Designing a minibinder against a cyanobacterial cupin

The target is the Cupin 2 conserved barrel domain-containing protein from Cyanophyceae.

Target sequence: MVQTTAIDRPFHLQLLLFNPASEQVINFEIVEYTHGQQTLYQQNVMSLGAKTELIEICDEKDVTIAVLEGYGSLTLNQEIIPLEPGRFIFIPAQMSYTLQTQTSLVFLLSRCESNLGLPEKAWAITL

Starting binder: MKKKLTKQQIEVLKKILKVFGLKNINSMEKDFKKFIKKFKEKIKTPKEKEYFQKFIDVLYLLLIESGEIEEE

Here is the predicted structure of the unmutated complex.
Amino acid sequence: MVQTTAIDRPFHLQLLLFNPASEQVINFEIVEYTHGQQTLYQQNVMSLGAKTELIEICDEKDVTIAVLEGYGSLTLNQEIIPLEPGRFIFIPAQMSYTLQTQTSLVFLLSRCESNLGLPEKAWAITL
Amino acid sequence: MKKKLTKQQIEVLKKILKVFGLKNINSMEKDFKKFIKKFKEKIKTPKEKEYFQKFIDVLYLLLIESGEIEEE
């Protein structure tokens, strides 16, 4: 489960998103792509204060986590994965995970329908 | 129908770029590649590579839509 706070003012968002108070959880939606009634892809910025714990989060869609700032850990299948800037984690649908922050932590969270058929575009950057 | 980015979403994108040292929009593609490289070093499995590519494609599209990167 993720708690969210919607913030309309740009300066409040900048302040809270990158300077979260202890115990604060911010979930801000960047984009959502849909087809008909189905969400195909959603990307959010998550900002958690230090010493925050999100226990047994489970999603029906595939999830990815890309850490931007901060440190913590993610427990997945009894394996503890360190969270640090540059860490990218894929979490299959229906798989439960627990996230613990050591410092404040800012990461991108995506929710992606399996077999997502995003159009290939010439602008796409090849890795 | 494509959603238009709100002012809040644009500000969040700018903050993301600043975290990785992107200070000038006109140099953003070079610095975006540096940003991608930081993550690429930790990606191992085919599934991670597939989903990382989707993540990169979406982020790049958002930057174009925000006007922070111009299409060539």

Every structure and binding outcome below comes from prediction, not measurement.

Mutant 1. K40→Q, in the binder's second helix, leaves the modelled interaction about the same. The lysine rests against the target's L127, while the glutamine finds no lasting partner, so this contact probably contributes little. The starting binder remains the template, the best design so far and the basis for the next mutant.

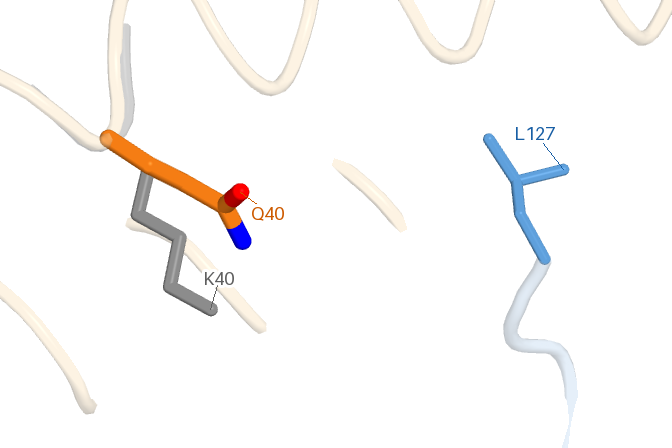
K40→Q near target L127, with the old side chain gray, the new one orange and target residues blue. Dashes in these pictures mark polar contacts in a single prediction; only those that persist from model to model count as bonds in the text.

Mutant 2. With Y60→F in the third helix, the modelled interaction gets weaker. The tyrosine lies against target I125, and the mutant cannot be placed reliably. Phenylalanine keeps the ring and loses only the hydroxyl, which has no evident hydrogen bond to the target, so the contacts do not explain the loss. The template keeps Y60.

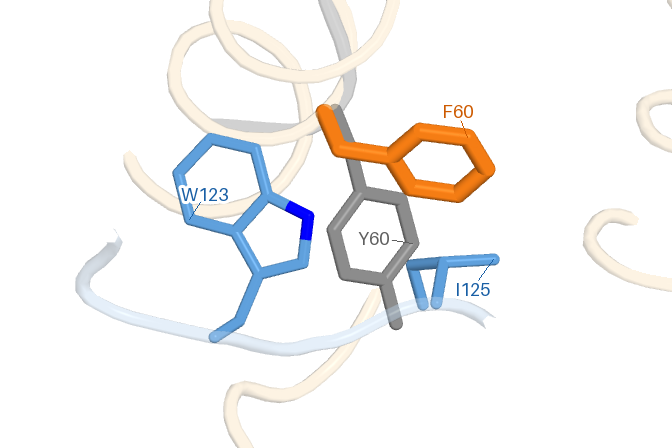
Y60→F beside target W123 and I125.

Mutant 3. Q9→Y, V19→A, K38→H and L62→W together leave the modelled interaction essentially unchanged. In the template's first helix, Q9 hydrogen-bonds to the backbone of target E29 and I30, and V19 meets target F18, L68 and E69. Binder K38 and L62 touch target G86 and V31, respectively. The mutant's placement is uncertain and opposing effects could cancel, so no single mutation is shown to be harmless. None is kept.

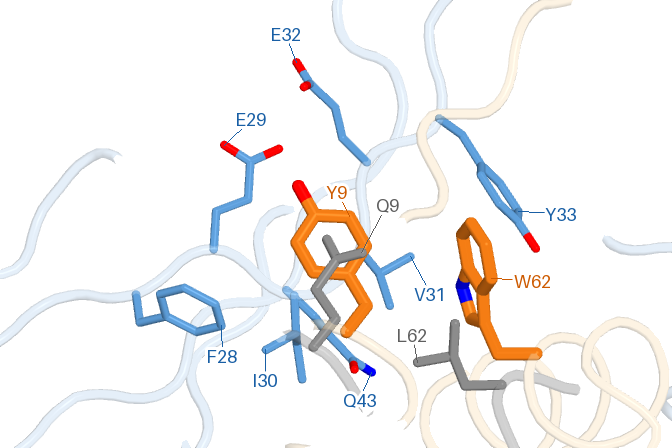
Q9→Y and L62→W with target F28 through Y33 and Q43.

Mutant 4. I43→A, in the loop after the second helix, makes the modelled interaction weaker. The isoleucine leans on target F88. The mutant has no dependable predicted position, but alanine's lone methyl group probably covers too little of that aromatic ring. I43 stays.

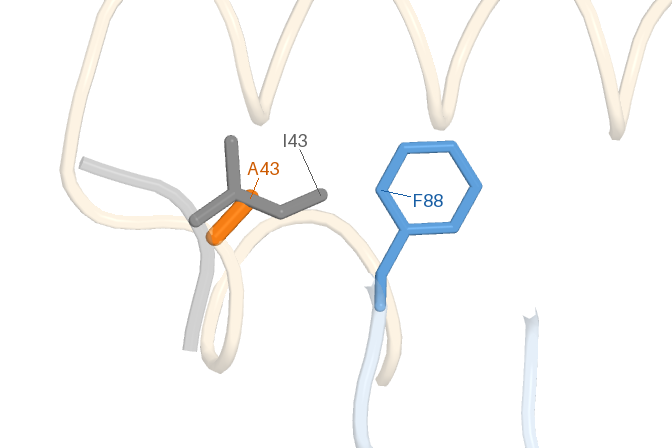
I43→A near target F88, with the mutant laid onto the template's pose.

Mutant 5. Combining K3→L, Q8→N, F39→W and Q53→I weakens the modelled interaction. In the template, K3 forms a salt bridge with target E32, while Q8 and Q53 hydrogen-bond to the target backbone at I7 and I125. F39, in the second helix, nestles among target A66, V67, G86, R87 and F88. Leucine and isoleucine cannot make those polar bonds, and tryptophan may crowd the F39 site. With no trustworthy mutant structure, the cause is unresolved, and the set is dropped.

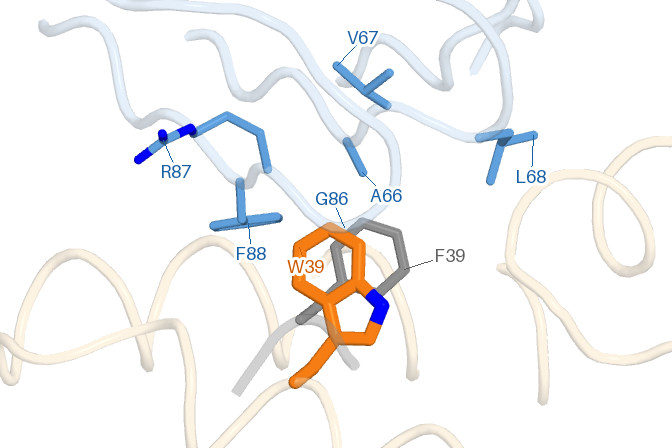
F39→W among target A66 to L68 and G86 to F88, overlaid on the template's pose.

Mutant 6. After F52→K in the third helix, the modelled interaction is weaker. The phenylalanine sits against target F88 and L127, both nonpolar. Where the lysine lands is unclear, but a flexible, charged chain is likely a poor substitute for a ring on such a surface. F52 is retained.

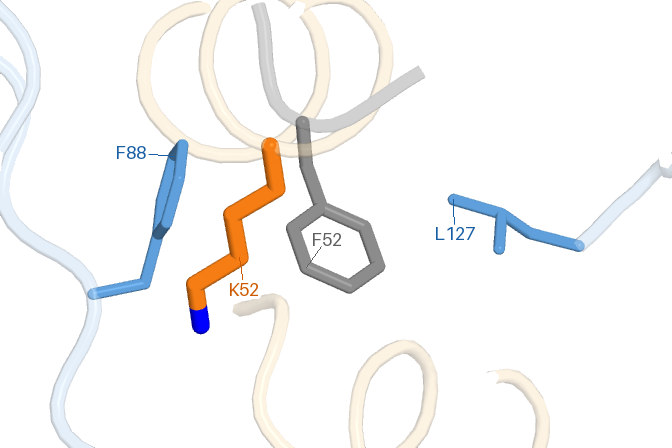
F52→K near target F88 and L127, shown in the template's pose.

Mutant 7. E48→Q, also in the third helix, gives a weaker modelled interaction. The glutamate only grazes target F88 and F90, and the mutant's position is unresolved. Glutamine has nearly the same shape, which suggests that the negative charge matters, though no target contact shows why. The template is unchanged.

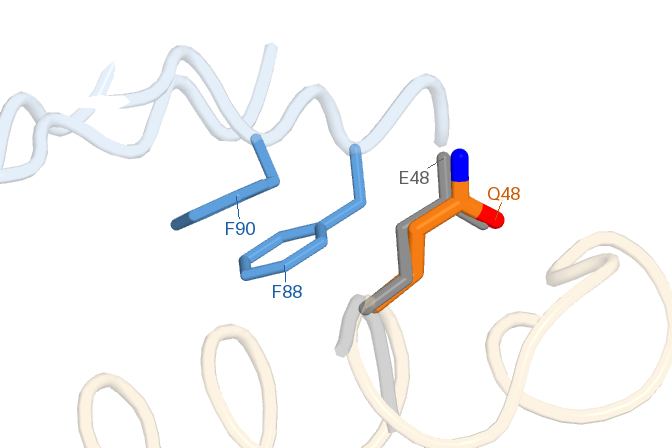
E48→Q near target F88 and F90, superimposed on the template's pose.

Mutant 8. With F32→W, K38→S, F39→Y and L62→M, the modelled interaction weakens. Binder F32 originally meets target I125, K38 meets G86, and L62 meets V31. Tyrosine at 39 would bring a hydroxyl into the largely nonpolar site around target A66 and F88, which could be costly. The mutant is not placed reliably and any of the four could be responsible, so all are discarded.

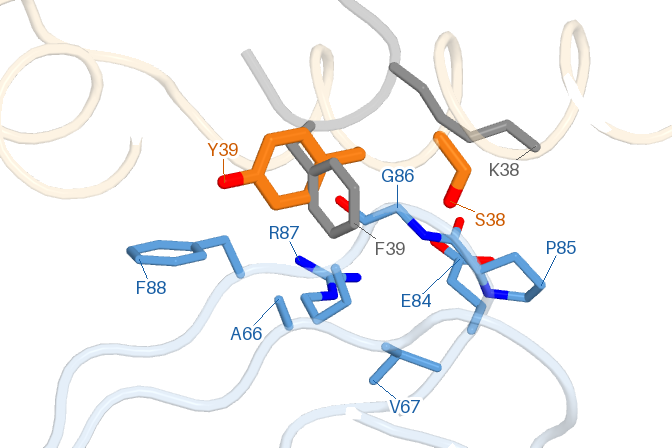
F39→Y and K38→S near target A66, V67 and E84 to F88, laid onto the template's pose.

Mutant 9. E48→R makes the modelled interaction weaker. The glutamate's light contact with target F88 and F90 again explains little, and the arginine's contacts are uncertain. Both replacements so far remove the negative charge, which might help organize the binder's own fold. E48 stays.

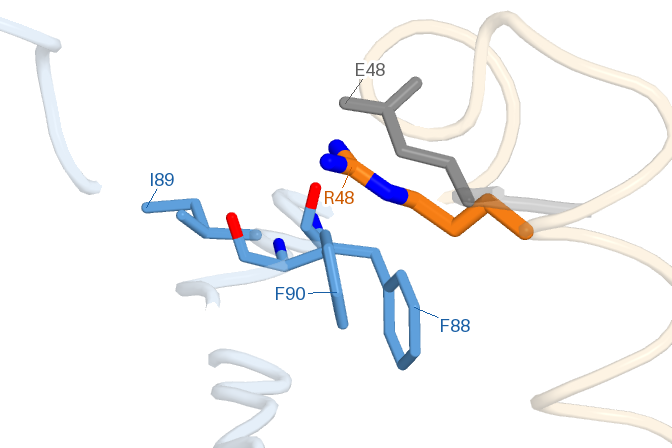
E48→R beside target F88, I89 and F90, shown in the template's pose.

Mutant 10. Y51→V, in the third helix, weakens the modelled interaction. The tyrosine hydrogen-bonds to target D62 and lies against T64, F90 and C112. The mutant's placement is doubtful, but valine has no polar group, and its branching next to the backbone suits helices poorly. Either could contribute, and the template keeps Y51.

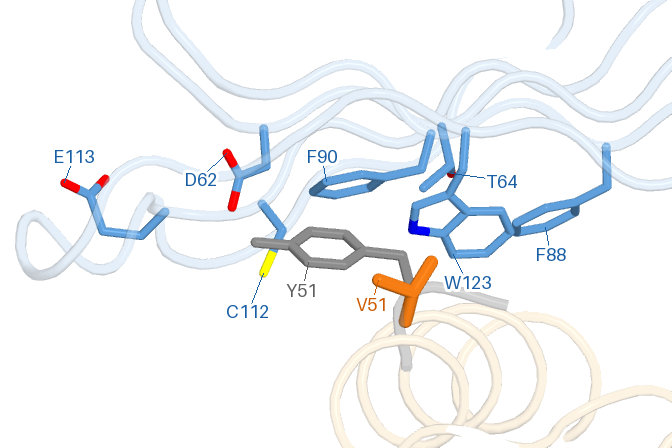
Y51→V among target residues including D62, T64, F90 and C112.

Mutant 11. With I25→P, in the loop between the first two helices, the modelled interaction gets stronger. Neither residue holds a contact with the target, although binder I16 now reaches target V45. Proline restricts the backbone, so it may help by steadying the loop and positioning the neighboring helices. This mutant becomes the template.

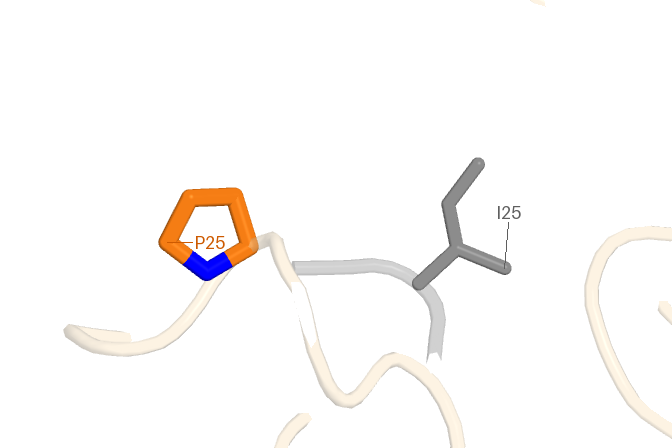
I25→P, with the old binder laid onto the new pose and no target residue close enough to draw.

Mutant 12. K54→L, in the third helix, leaves the modelled interaction weaker. The lysine hydrogen-bonds to the backbone of target L116 and rests against L118. Leucine could offer nonpolar contact but cannot make that bond, a plausible cause that the uncertain mutant structure cannot confirm. K54 is kept.

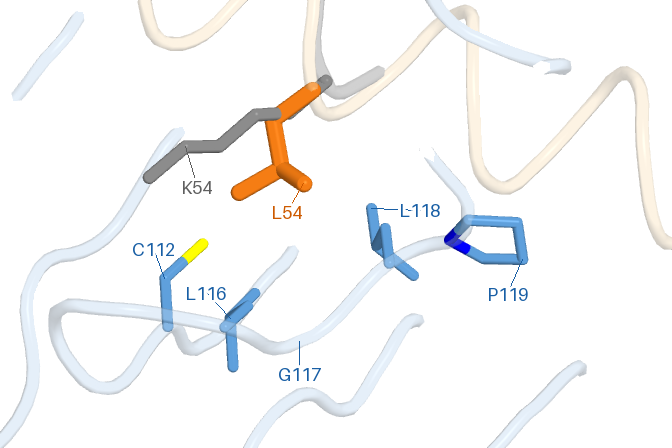
K54→L near target C112 and L116 to P119.

Mutant 13. After E48→V, the modelled interaction is much weaker. The glutamate still only brushes target F88 and F90, and the mutant has no reliable placement. Valine might seem a good partner for those rings, but like glutamine and arginine it removes the negative charge, and it may also strain the helix. The template retains E48.

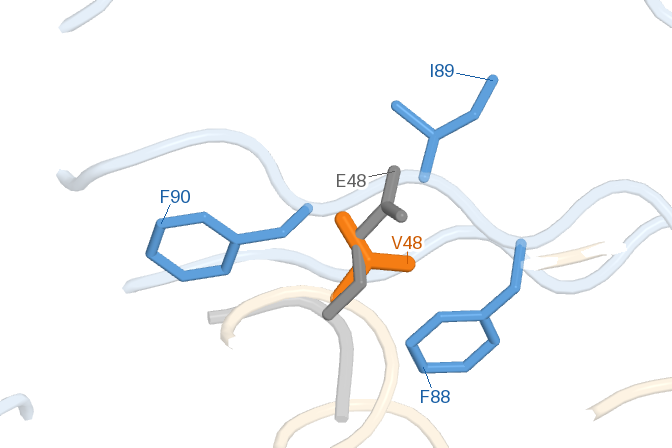
E48→V near target F88, I89 and F90, overlaid on the template's pose.

Mutant 14. L61→M, in the third helix, makes no real difference to the modelled interaction. The leucine lies against target W123, whereas the methionine just skims A122. Contact with W123 from this position therefore seems dispensable. The mutation is not adopted.

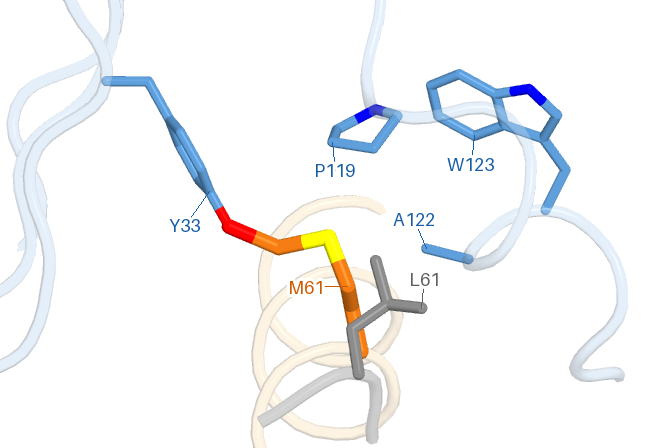
L61→M with target Y33, P119, A122 and W123.

Mutant 15. Together, Q9→K, Y51→N, V58→I and L61→N make the modelled interaction much stronger. Binder K9 gives up the glutamine's hydrogen bond to the backbone of target I30, but lies along F28 and I30 and forms a salt bridge with E29. Lysine suits this spot, with a nonpolar stem and a charged tip.

In the third helix, N51 keeps target F90 but loses the tyrosine's other contacts, including the bond to D62, so the large ring is not essential in this combination. I58 keeps target Y41 and loses P119, while N61 leaves W123 and only grazes P119. Elsewhere, binder K38 gains target G86, and K42 trades a hydrogen bond to the P85 backbone for contact with E84 and R87. The salt bridge is an attractive explanation, but no mutant isolates it. All four mutations enter the template.

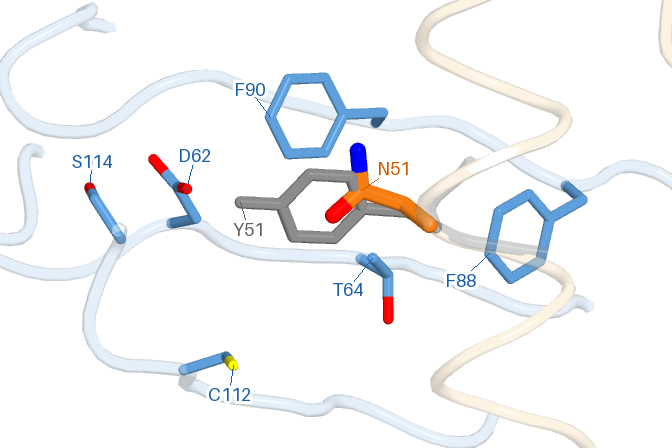
Y51→N among target D62, T64, F88, F90, C112 and S114.

Mutant 16. I16→A, in the first helix, strengthens the modelled interaction. The isoleucine touches target V45, L68 and L108; the alanine touches F18 and L108. Binder L5 and L13 now reach target I30, and F35 reaches L108, although Q8 loses target F28 and V19 loses F18. A smaller side chain may let the helix settle more comfortably against this nonpolar surface. This is the new template.

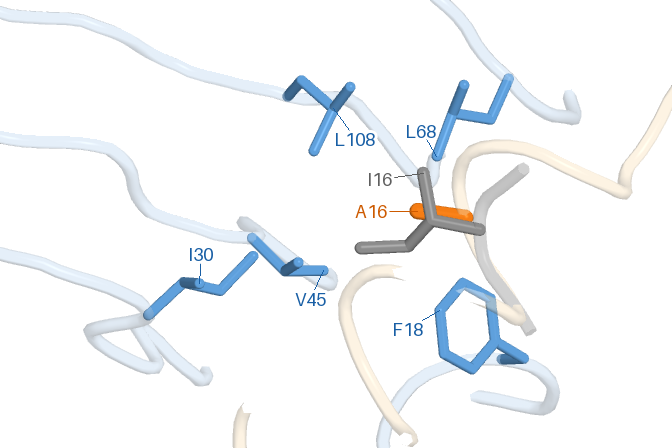
I16→A with target F18, I30, V45, L68 and L108.

Mutant 17. With K2→R, K15→F, F39→V and E71→S, the modelled interaction gets much weaker. The binder shifts on the target. R2 loses the lysine's contact with target Y33, F15 keeps F18 but exchanges Q14 for L68, and position 71 stays unengaged. V39 leaves the site around target A66 and F88 for I125, and the salt bridge from binder K9 to target E29 disappears. Removing the F39 ring may unseat the binder, though the other mutations could share the blame. The set is rejected.

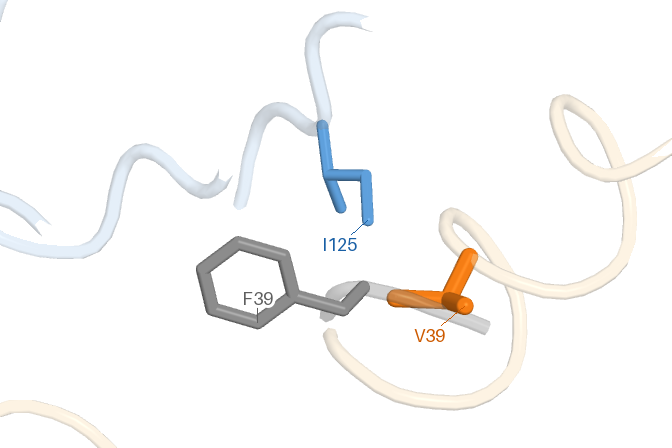
F39→V near target I125, with the old binder laid onto the new pose.

Mutant 18. I43→V leaves the modelled interaction much weaker. Valine, just one carbon smaller, still touches target F88. However, binder K42 loses target E84 and R87, and F35 loses L108, while Q8, V19 and F20 gain contacts. Together with the alanine result, this suggests that isoleucine's full bulk helps seat this region, though the size of the loss is hard to explain from contacts. I43 stays.

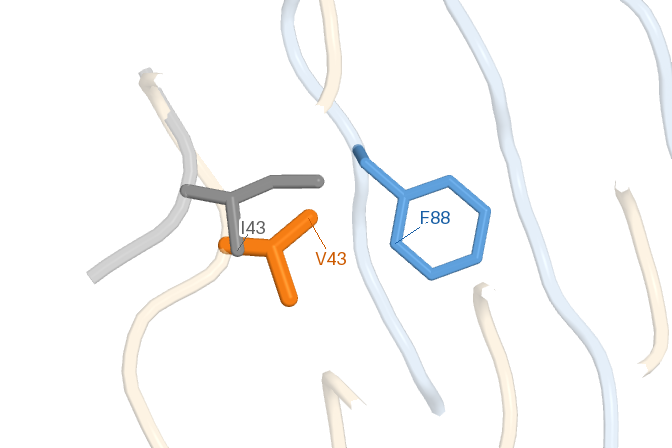
I43→V beside target F88.

The best design is mutant 16, which carries Q9→K, I16→A, I25→P, Y51→N, V58→I and L61→N. Its modelled interaction is much stronger than the starting binder's, and its interface is predicted with confidence.

Final binder: MKKKLTKQKIEVLKKALKVFGLKNPNSMEKDFKKFIKKFKEKIKTPKEKENFQKFIDILYNLLIESGEIEEE

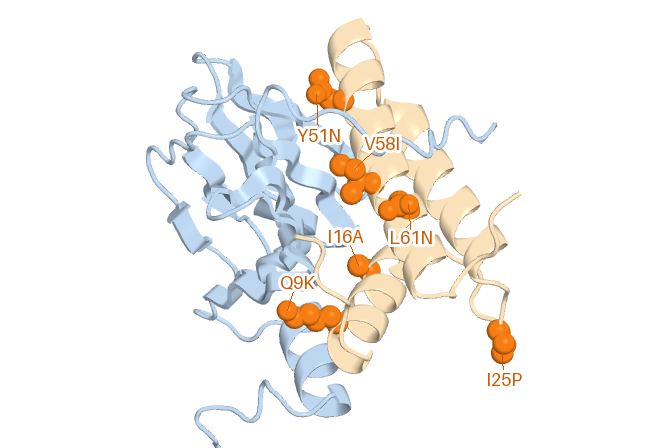
The final complex, with the target pale blue, the binder pale orange and side chains that differ from the start as orange spheres.

The predictions favor a binder that covers the target's nonpolar strand surface, especially A66, L68, F88 and L108. Binder F35, F39, I43, F52 and F55 do this with aromatic or bulky hydrophobic side chains. Single mutations support isoleucine at 43 and phenylalanine at 52. Every mutant that replaces F39 fares worse, but always with other mutations present. In the first helix, V12 and a small alanine at 16 suit the surface around target F18.

Around this core, the predictions favor lysine at binder position 54 near target L118, tyrosine at 60 near W123 and I125, glutamate at 48 and proline in the loop at 25. K9, paired with target E29, is favored only as part of a set with N51, I58 and N61. They argue against shrinking I43, putting lysine at 52 or valine at 51, and removing the charge at 48 or 54, or the hydroxyl at 60.